Q: The target is the UPF0235 protein F1847_02835 from Thermodesulfobacterium, or possibly one domain of it: MVLEVKVHPEKKKDRVLGYKLPNFLEVELRAKPQNNQANEALKQLLSTIFKISEGQIKIIKGKTQPKKLVNLEGLDQSQFEVYIKKFLKKE

The starting design is an antibody Fv: VH: QVQLVESGPALVKPTQTLTLTCSFSGFSLSTSDLGVSWIRQPPGKALEWLALIIIDDYKAYSSSLKTRLTISKDTSKSQVVLTMTNMDPVDTATYYCARTYFYEGTDDFAIDLWGRGTLVTVSS VL: QPVLTQPPSASGTPGQRVTISCSGSSSLTESSAVSWYQQVPGTAPKLLIYGNSNRPSGVPDRFSGSKSATSASLAISGLQSEDEADYYCAAEDSDRMAITVFGGGTKLTVL

Predicted complex (target, then binder):
């Protein structure tokens, strides 16, 4: 599925701020925005949340911007909702 | 071998719904680097972008026309369909379908391949 | 709504250099990528430049693009009679993801 992701870099921890159905996610990352560091941290966070490999995560647009389109290969809408709710309960 | 071809009615009456089909070949919408866009051009006027569809039915619409537009795809037929409701004489234009390419490693994108266009006239 | 402003017309003589501007305070940011399209009358548009300055295969090197902050430019050197066409810039809408905005177009006349 394709997500719209809003990223806030250079924060104290990698975490989910919130989500909106069907396909919006807002996150904070510790990584700096330079040299693709925030994008790699984003893929690592999404891999952890959705239990997919980083190779299944492709940034389609917004590689240099806080607003991004991200493809999660092999994930559907029902899986998105289940995994994100489970992740937020543990935080 | 890579091409897009628009099809649909040449004449539509005011208030009717326009349905346009884009048949494409030589590429697929099964990867995240490609999409199909619709663009129109009223006679003697500028290009106006209408809509985009990409992998997993992610869609974007012109903000001013969003309530009148629906884009869909049939991957098995290599087709994209645009519908536009409540047609008016000001909607008379050449309608293009075109391929949008998202370049890997950058934020660059382009409308890199265009159909020949189809003229749609809206008149009573 | 975002607007990309181009001069409505431009002209030059064969062999000269012509530039066409594209500006937009809300549609172009420093991080925006601009593309340019050529439309010969009666034909579909053709991609000339993507990513501000990159030429796709088959586009002559006399076409070049550049961008600063909120302004982009297409330059045509060694102007030829077949360059007589309409030219459009395009960029992504700064407020809405995946929405494209075209400039108003520039009619180039080769004298």

How does it sit?

A: It lies across several target strands and the loop from G62 to Q65. Heavy S32, Y58 and F102 and light M97 rest on the strands, heavy D107 holds the loop, and light E92 pairs with target K61. Numbering is sequential along each chain. All structures and outcomes here are computed, with no measurements behind them.

Q: Heavy D107 hydrogen-bonds to the backbone of target G62, K63 and T64, and to the T64 side chain. Is heavy D107->Q positive, negative or null for predicted affinity?

A: Negative, most likely. The variant has no reliable pose. A short carboxylate probably fits the loop's hydrogen-bond donors better than a longer, neutral amide.

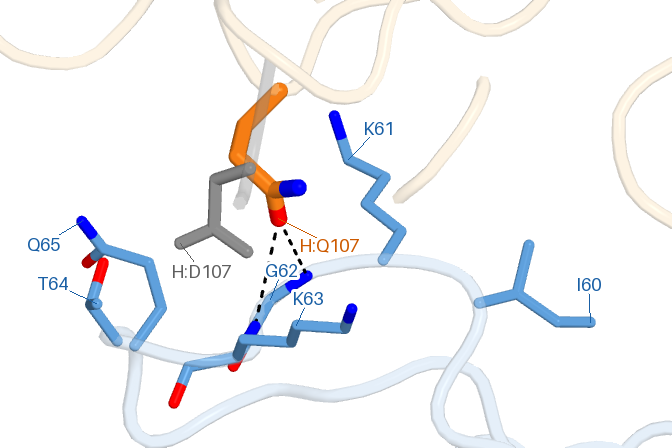
Heavy D107->Q beside target I60 through Q65, with the old side chain gray, the new one orange and target residues blue. Here and below, any dashes link polar atoms that lie close in one sampled model; the description keeps to bonds found in a majority of the models.

Q: Heavy Y58 lies against target V2, E4 and L69 and hydrogen-bonds to E4. True or false: heavy Y58->L would favor binding.

A: False; it is predicted to disfavor binding. Its placement is uncertain, but leucine lacks both the ring that covers this patch and the hydroxyl that reaches the glutamate.

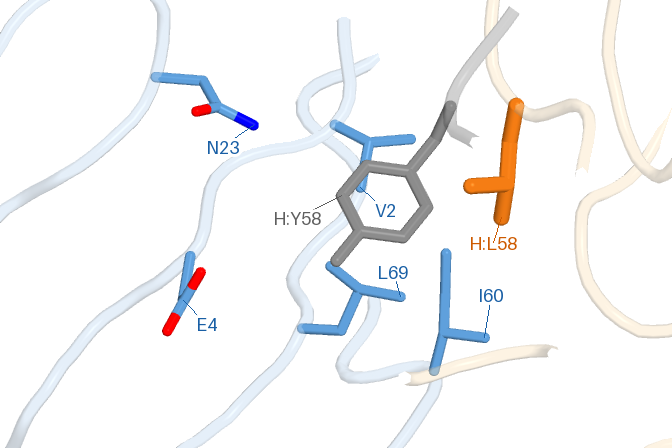
Heavy Y58->L beside target V2, E4 and L69.

Q: The backbone of heavy T106 hydrogen-bonds to target K63. Is heavy T106->Q likely to gain or lose affinity?

A: Likely neither; predicted affinity holds. Glutamine only grazes that lysine, suggesting the bond matters little.

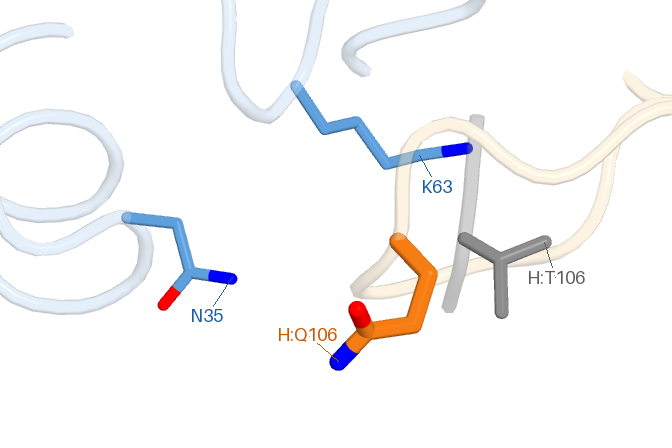
Heavy T106->Q beside target N35 and K63.

Q: Light S31 just brushes target Q65. How does light S31->Y compare with the baseline, the best design so far?

A: It matches closely in predicted affinity and is not kept. It hydrogen-bonds to target Q65 through its backbone, so the ring seems to add little.

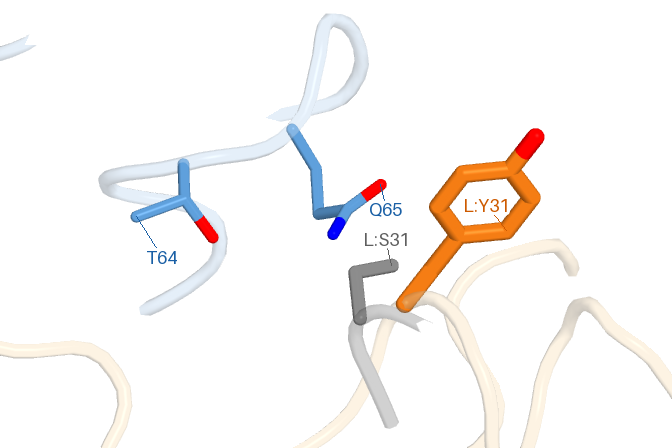
Light S31->Y beside target T64 and Q65.

Q: Rate heavy Y58->F, which keeps the ring lying on target V2, E4 and L69 and removes the hydroxyl bonded to E4.

A: Negative, by prediction. No dependable pose emerges, but the result suggests a ring alone is not enough.

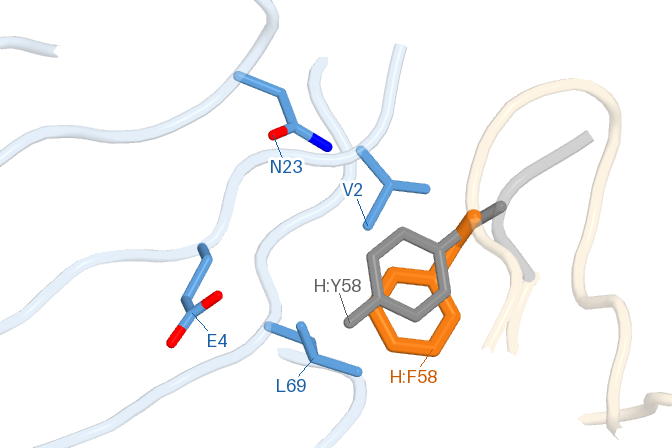
Heavy Y58->F beside target V2, E4 and L69.

Q: Heavy S32 rests on target I60 and N71. True or false: heavy S32->T would favor binding.

A: True, as modelled, and this becomes the baseline. Threonine touches the same residues, while heavy D56 gains a hydrogen bond to target N71. The added methyl may fit more snugly against the isoleucine.

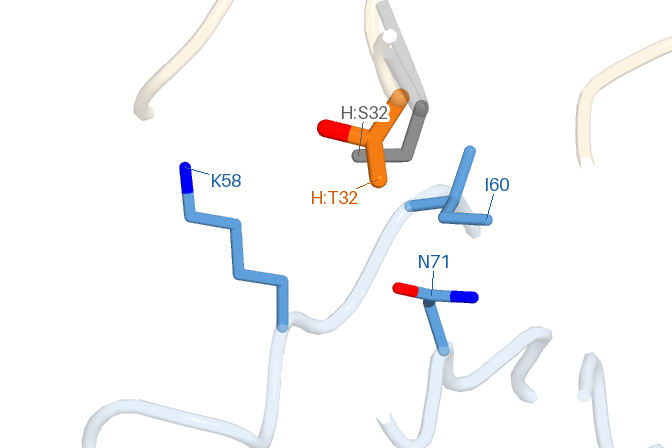
Heavy S32->T beside target K58, I60 and N71.

Q: Heavy I55 makes glancing contact with target V2, I60 and N71. Does heavy I55->T gain or lose affinity?

A: It is expected to lose a great deal. No clear pose results, and such light contacts hardly explain the size of the drop.

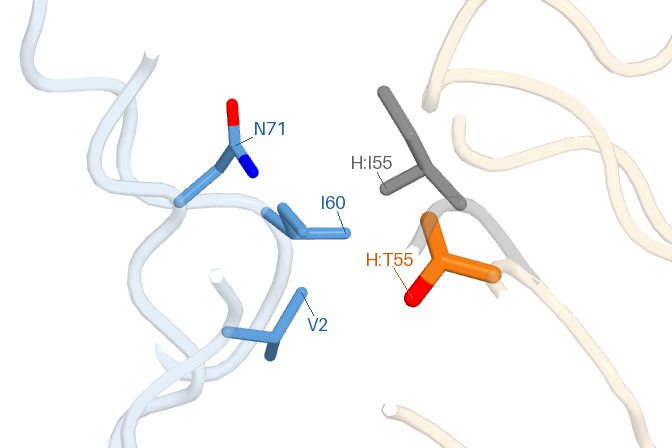
Heavy I55->T, laid onto the earlier design's pose, beside target V2, I60 and N71.

Q: Heavy D56 touches target M1 and hydrogen-bonds to its backbone and to target N71. How does heavy D56->G compare with the baseline?

A: It far outperforms it in predicted affinity and is carried forward. Glycine makes no lasting contact, but the interface shifts. Heavy E104 gains salt bridges with target K58 and K63, and heavy F109 settles against target K61. Backbone hydrogen bonds from heavy T106, light S31 and light D95 to target K63, Q65 and K67, respectively, disappear. Glycine's small size and flexibility may let the antibody seat better against the lysines.

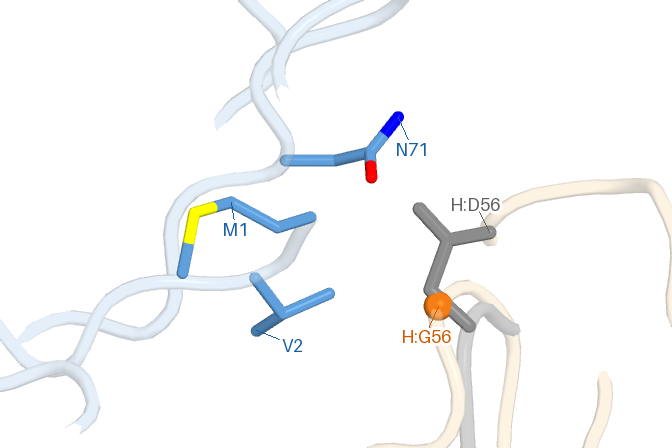
Heavy D56->G beside target M1, V2 and N71.

Q: On this baseline, heavy Y58 still covers target V2, E4 and L69 and bonds to E4. Rate heavy Y58->L here.

A: Strongly negative in the predictions, with no trustworthy pose. The shifted interface apparently still depends on the tyrosine.

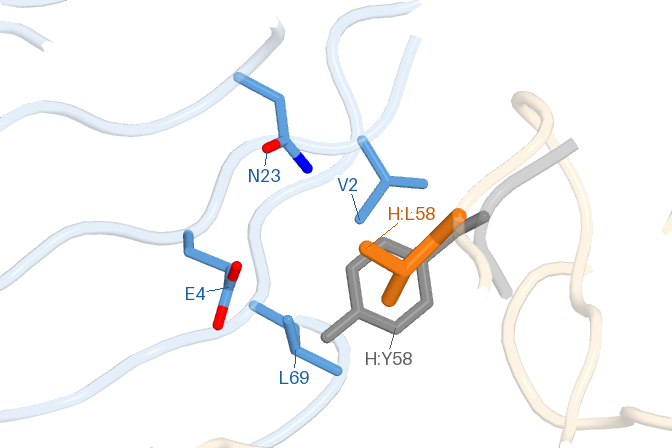
Heavy Y58->L beside target V2, E4, N23 and L69.

Q: Light E92 lies against target K61 and forms a salt bridge with it. True or false: light E92->Y would favor binding.

A: False; computed binding is far weaker. Tyrosine still touches the lysine and hydrogen-bonds to target Q65, and light D95 regains its backbone bond to target K67. These neutral contacts probably cannot replace the charge pair.

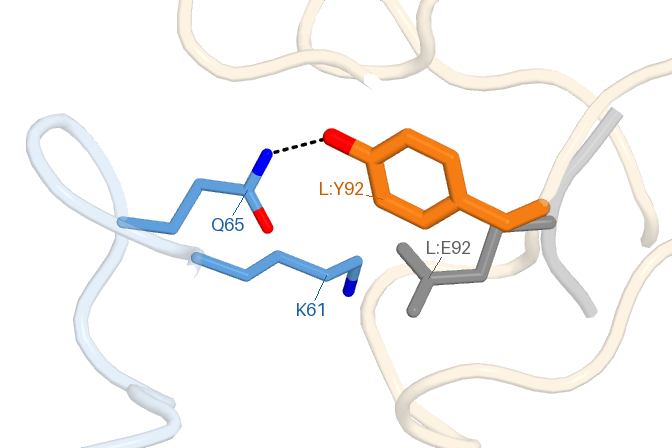
Light E92->Y beside target K61 and Q65.

Q: Does heavy Y58->F gain or lose affinity on this baseline, where the tyrosine's hydroxyl bonds to target E4?

A: It is predicted to lose. Phenylalanine still covers target V2, E4 and L69, which points to the missing hydrogen bond as the cause.

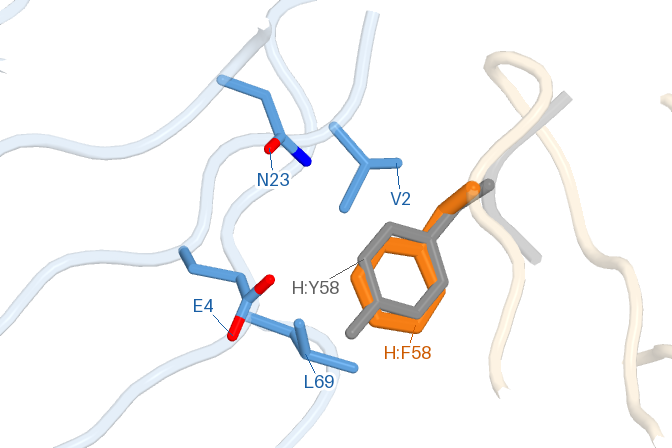
Heavy Y58->F beside target V2, E4, N23 and L69.

Q: How does heavy Y58->V, at that same patch of target V2, E4 and L69, compare with the baseline?

A: Its modelled affinity falls far short, and its pose is unresolved. Like leucine, valine fares worse than phenylalanine on this baseline, suggesting that the ring contributes as well as the hydroxyl.

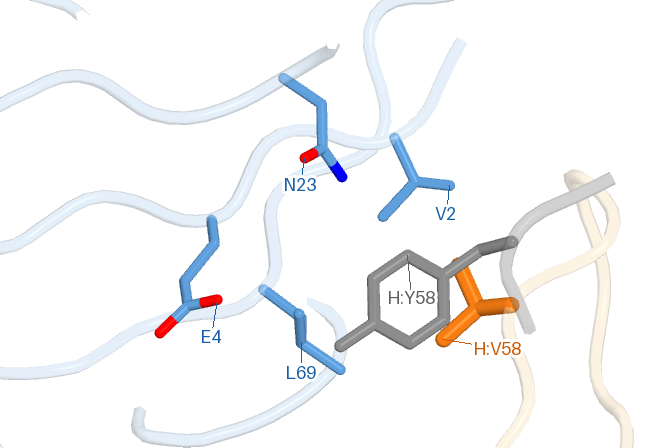
Heavy Y58->V beside target V2, E4 and L69.

Q: Heavy I55 still only skims target V2, I60 and N71. Rate heavy I55->T now that glycine is next door.

A: Strongly negative again, by prediction. Threonine skims target V2 and N71 but no longer I60, and heavy D107 loses its packing against target K63. Isoleucine may provide hydrophobic support that positions the binding loops.

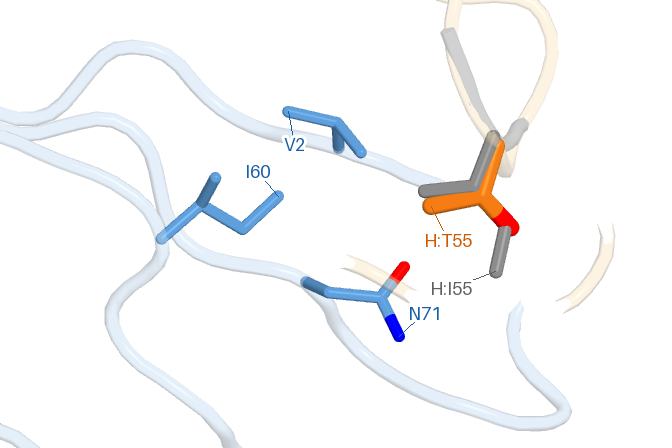
Heavy I55->T beside target V2, I60 and N71.

Q: This step is heavy A60->V + heavy T106->V + light A98->L. Neither heavy residue has a stable target contact, and light A98 grazes target L69. True or false: the combination would favor binding.

A: True, as predicted, and all three edits join the baseline. Neither valine engages the target, but light L98 fits against target K61 and L69. Light M97 gains packing against that lysine, while light E92 loses it. Leucine plausibly fills a gap, though no edit can be credited separately.

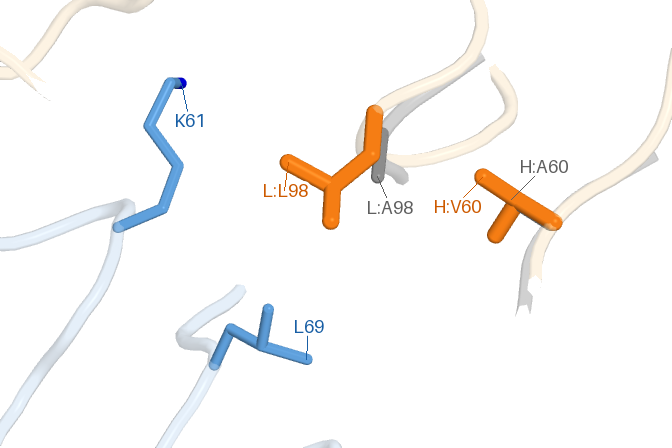
Light A98->L + heavy A60->V, shown with target K61 and L69.

Q: Light I99 has no consistent target contact. Does light I99->V gain or lose affinity?

A: Likely neither; computed affinity holds and the baseline stays. Valine makes no stable contact either, and light M97 slips off target K61 at no apparent cost.

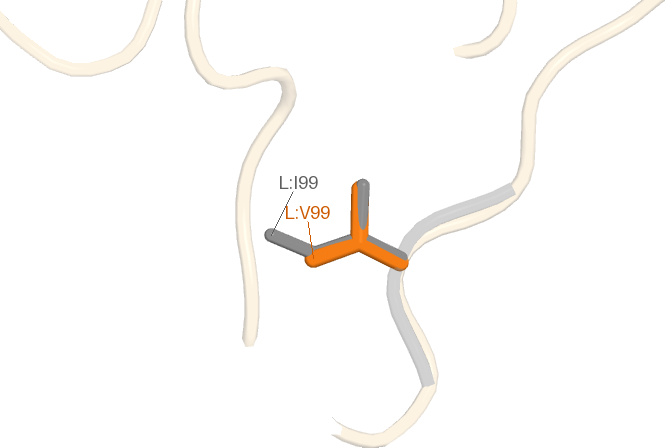
Light I99->V, with no target residue close enough to draw.

Q: Which design is best overall?

A: The one with heavy S32->T + heavy D56->G + heavy A60->V + heavy T106->V + light A98->L. Its interface is confidently modelled, and it is predicted to bind far better than the start: VH: QVQLVESGPALVKPTQTLTLTCSFSGFSLSTTDLGVSWIRQPPGKALEWLALIIIGDYKVYSSSLKTRLTISKDTSKSQVVLTMTNMDPVDTATYYCARTYFYEGVDDFAIDLWGRGTLVTVSS VL: QPVLTQPPSASGTPGQRVTISCSGSSSLTESSAVSWYQQVPGTAPKLLIYGNSNRPSGVPDRFSGSKSATSASLAISGLQSEDEADYYCAAEDSDRMLITVFGGGTKLTVL

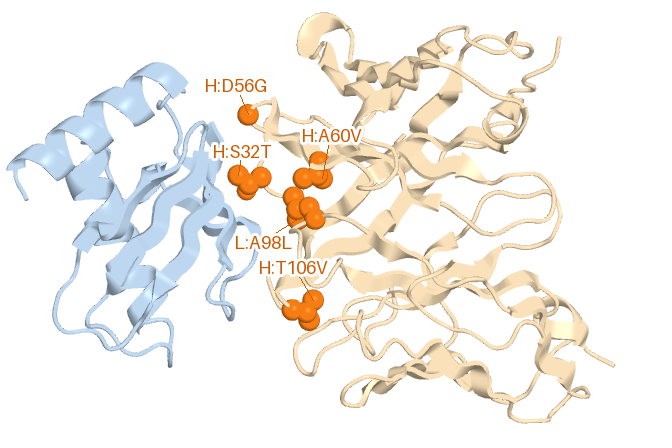
The whole final complex, with the target pale blue, the binder pale orange and side chains that differ from the start as orange spheres.

Q: What does this target want from a binder?

A: The predictions favor acidic side chains facing its lysine-rich surface: light E92 at target K61, heavy E104 at target K58 and K63, and a short aspartate at heavy 107 for the loop backbone.

Over the strands, they favor tyrosine at heavy 58 for both ring and hydroxyl, threonine at heavy 32, and hydrophobic isoleucine at heavy 55 with glycine beside it. Heavy F102 and F109 and light M97 and L98 add nonpolar packing around target I60, K61 and L69, although none is tested alone.

They disfavor trading light E92 or heavy D107 for the neutral residues tried, trimming heavy Y58, or putting polar threonine at heavy 55, however slight that position's contacts look.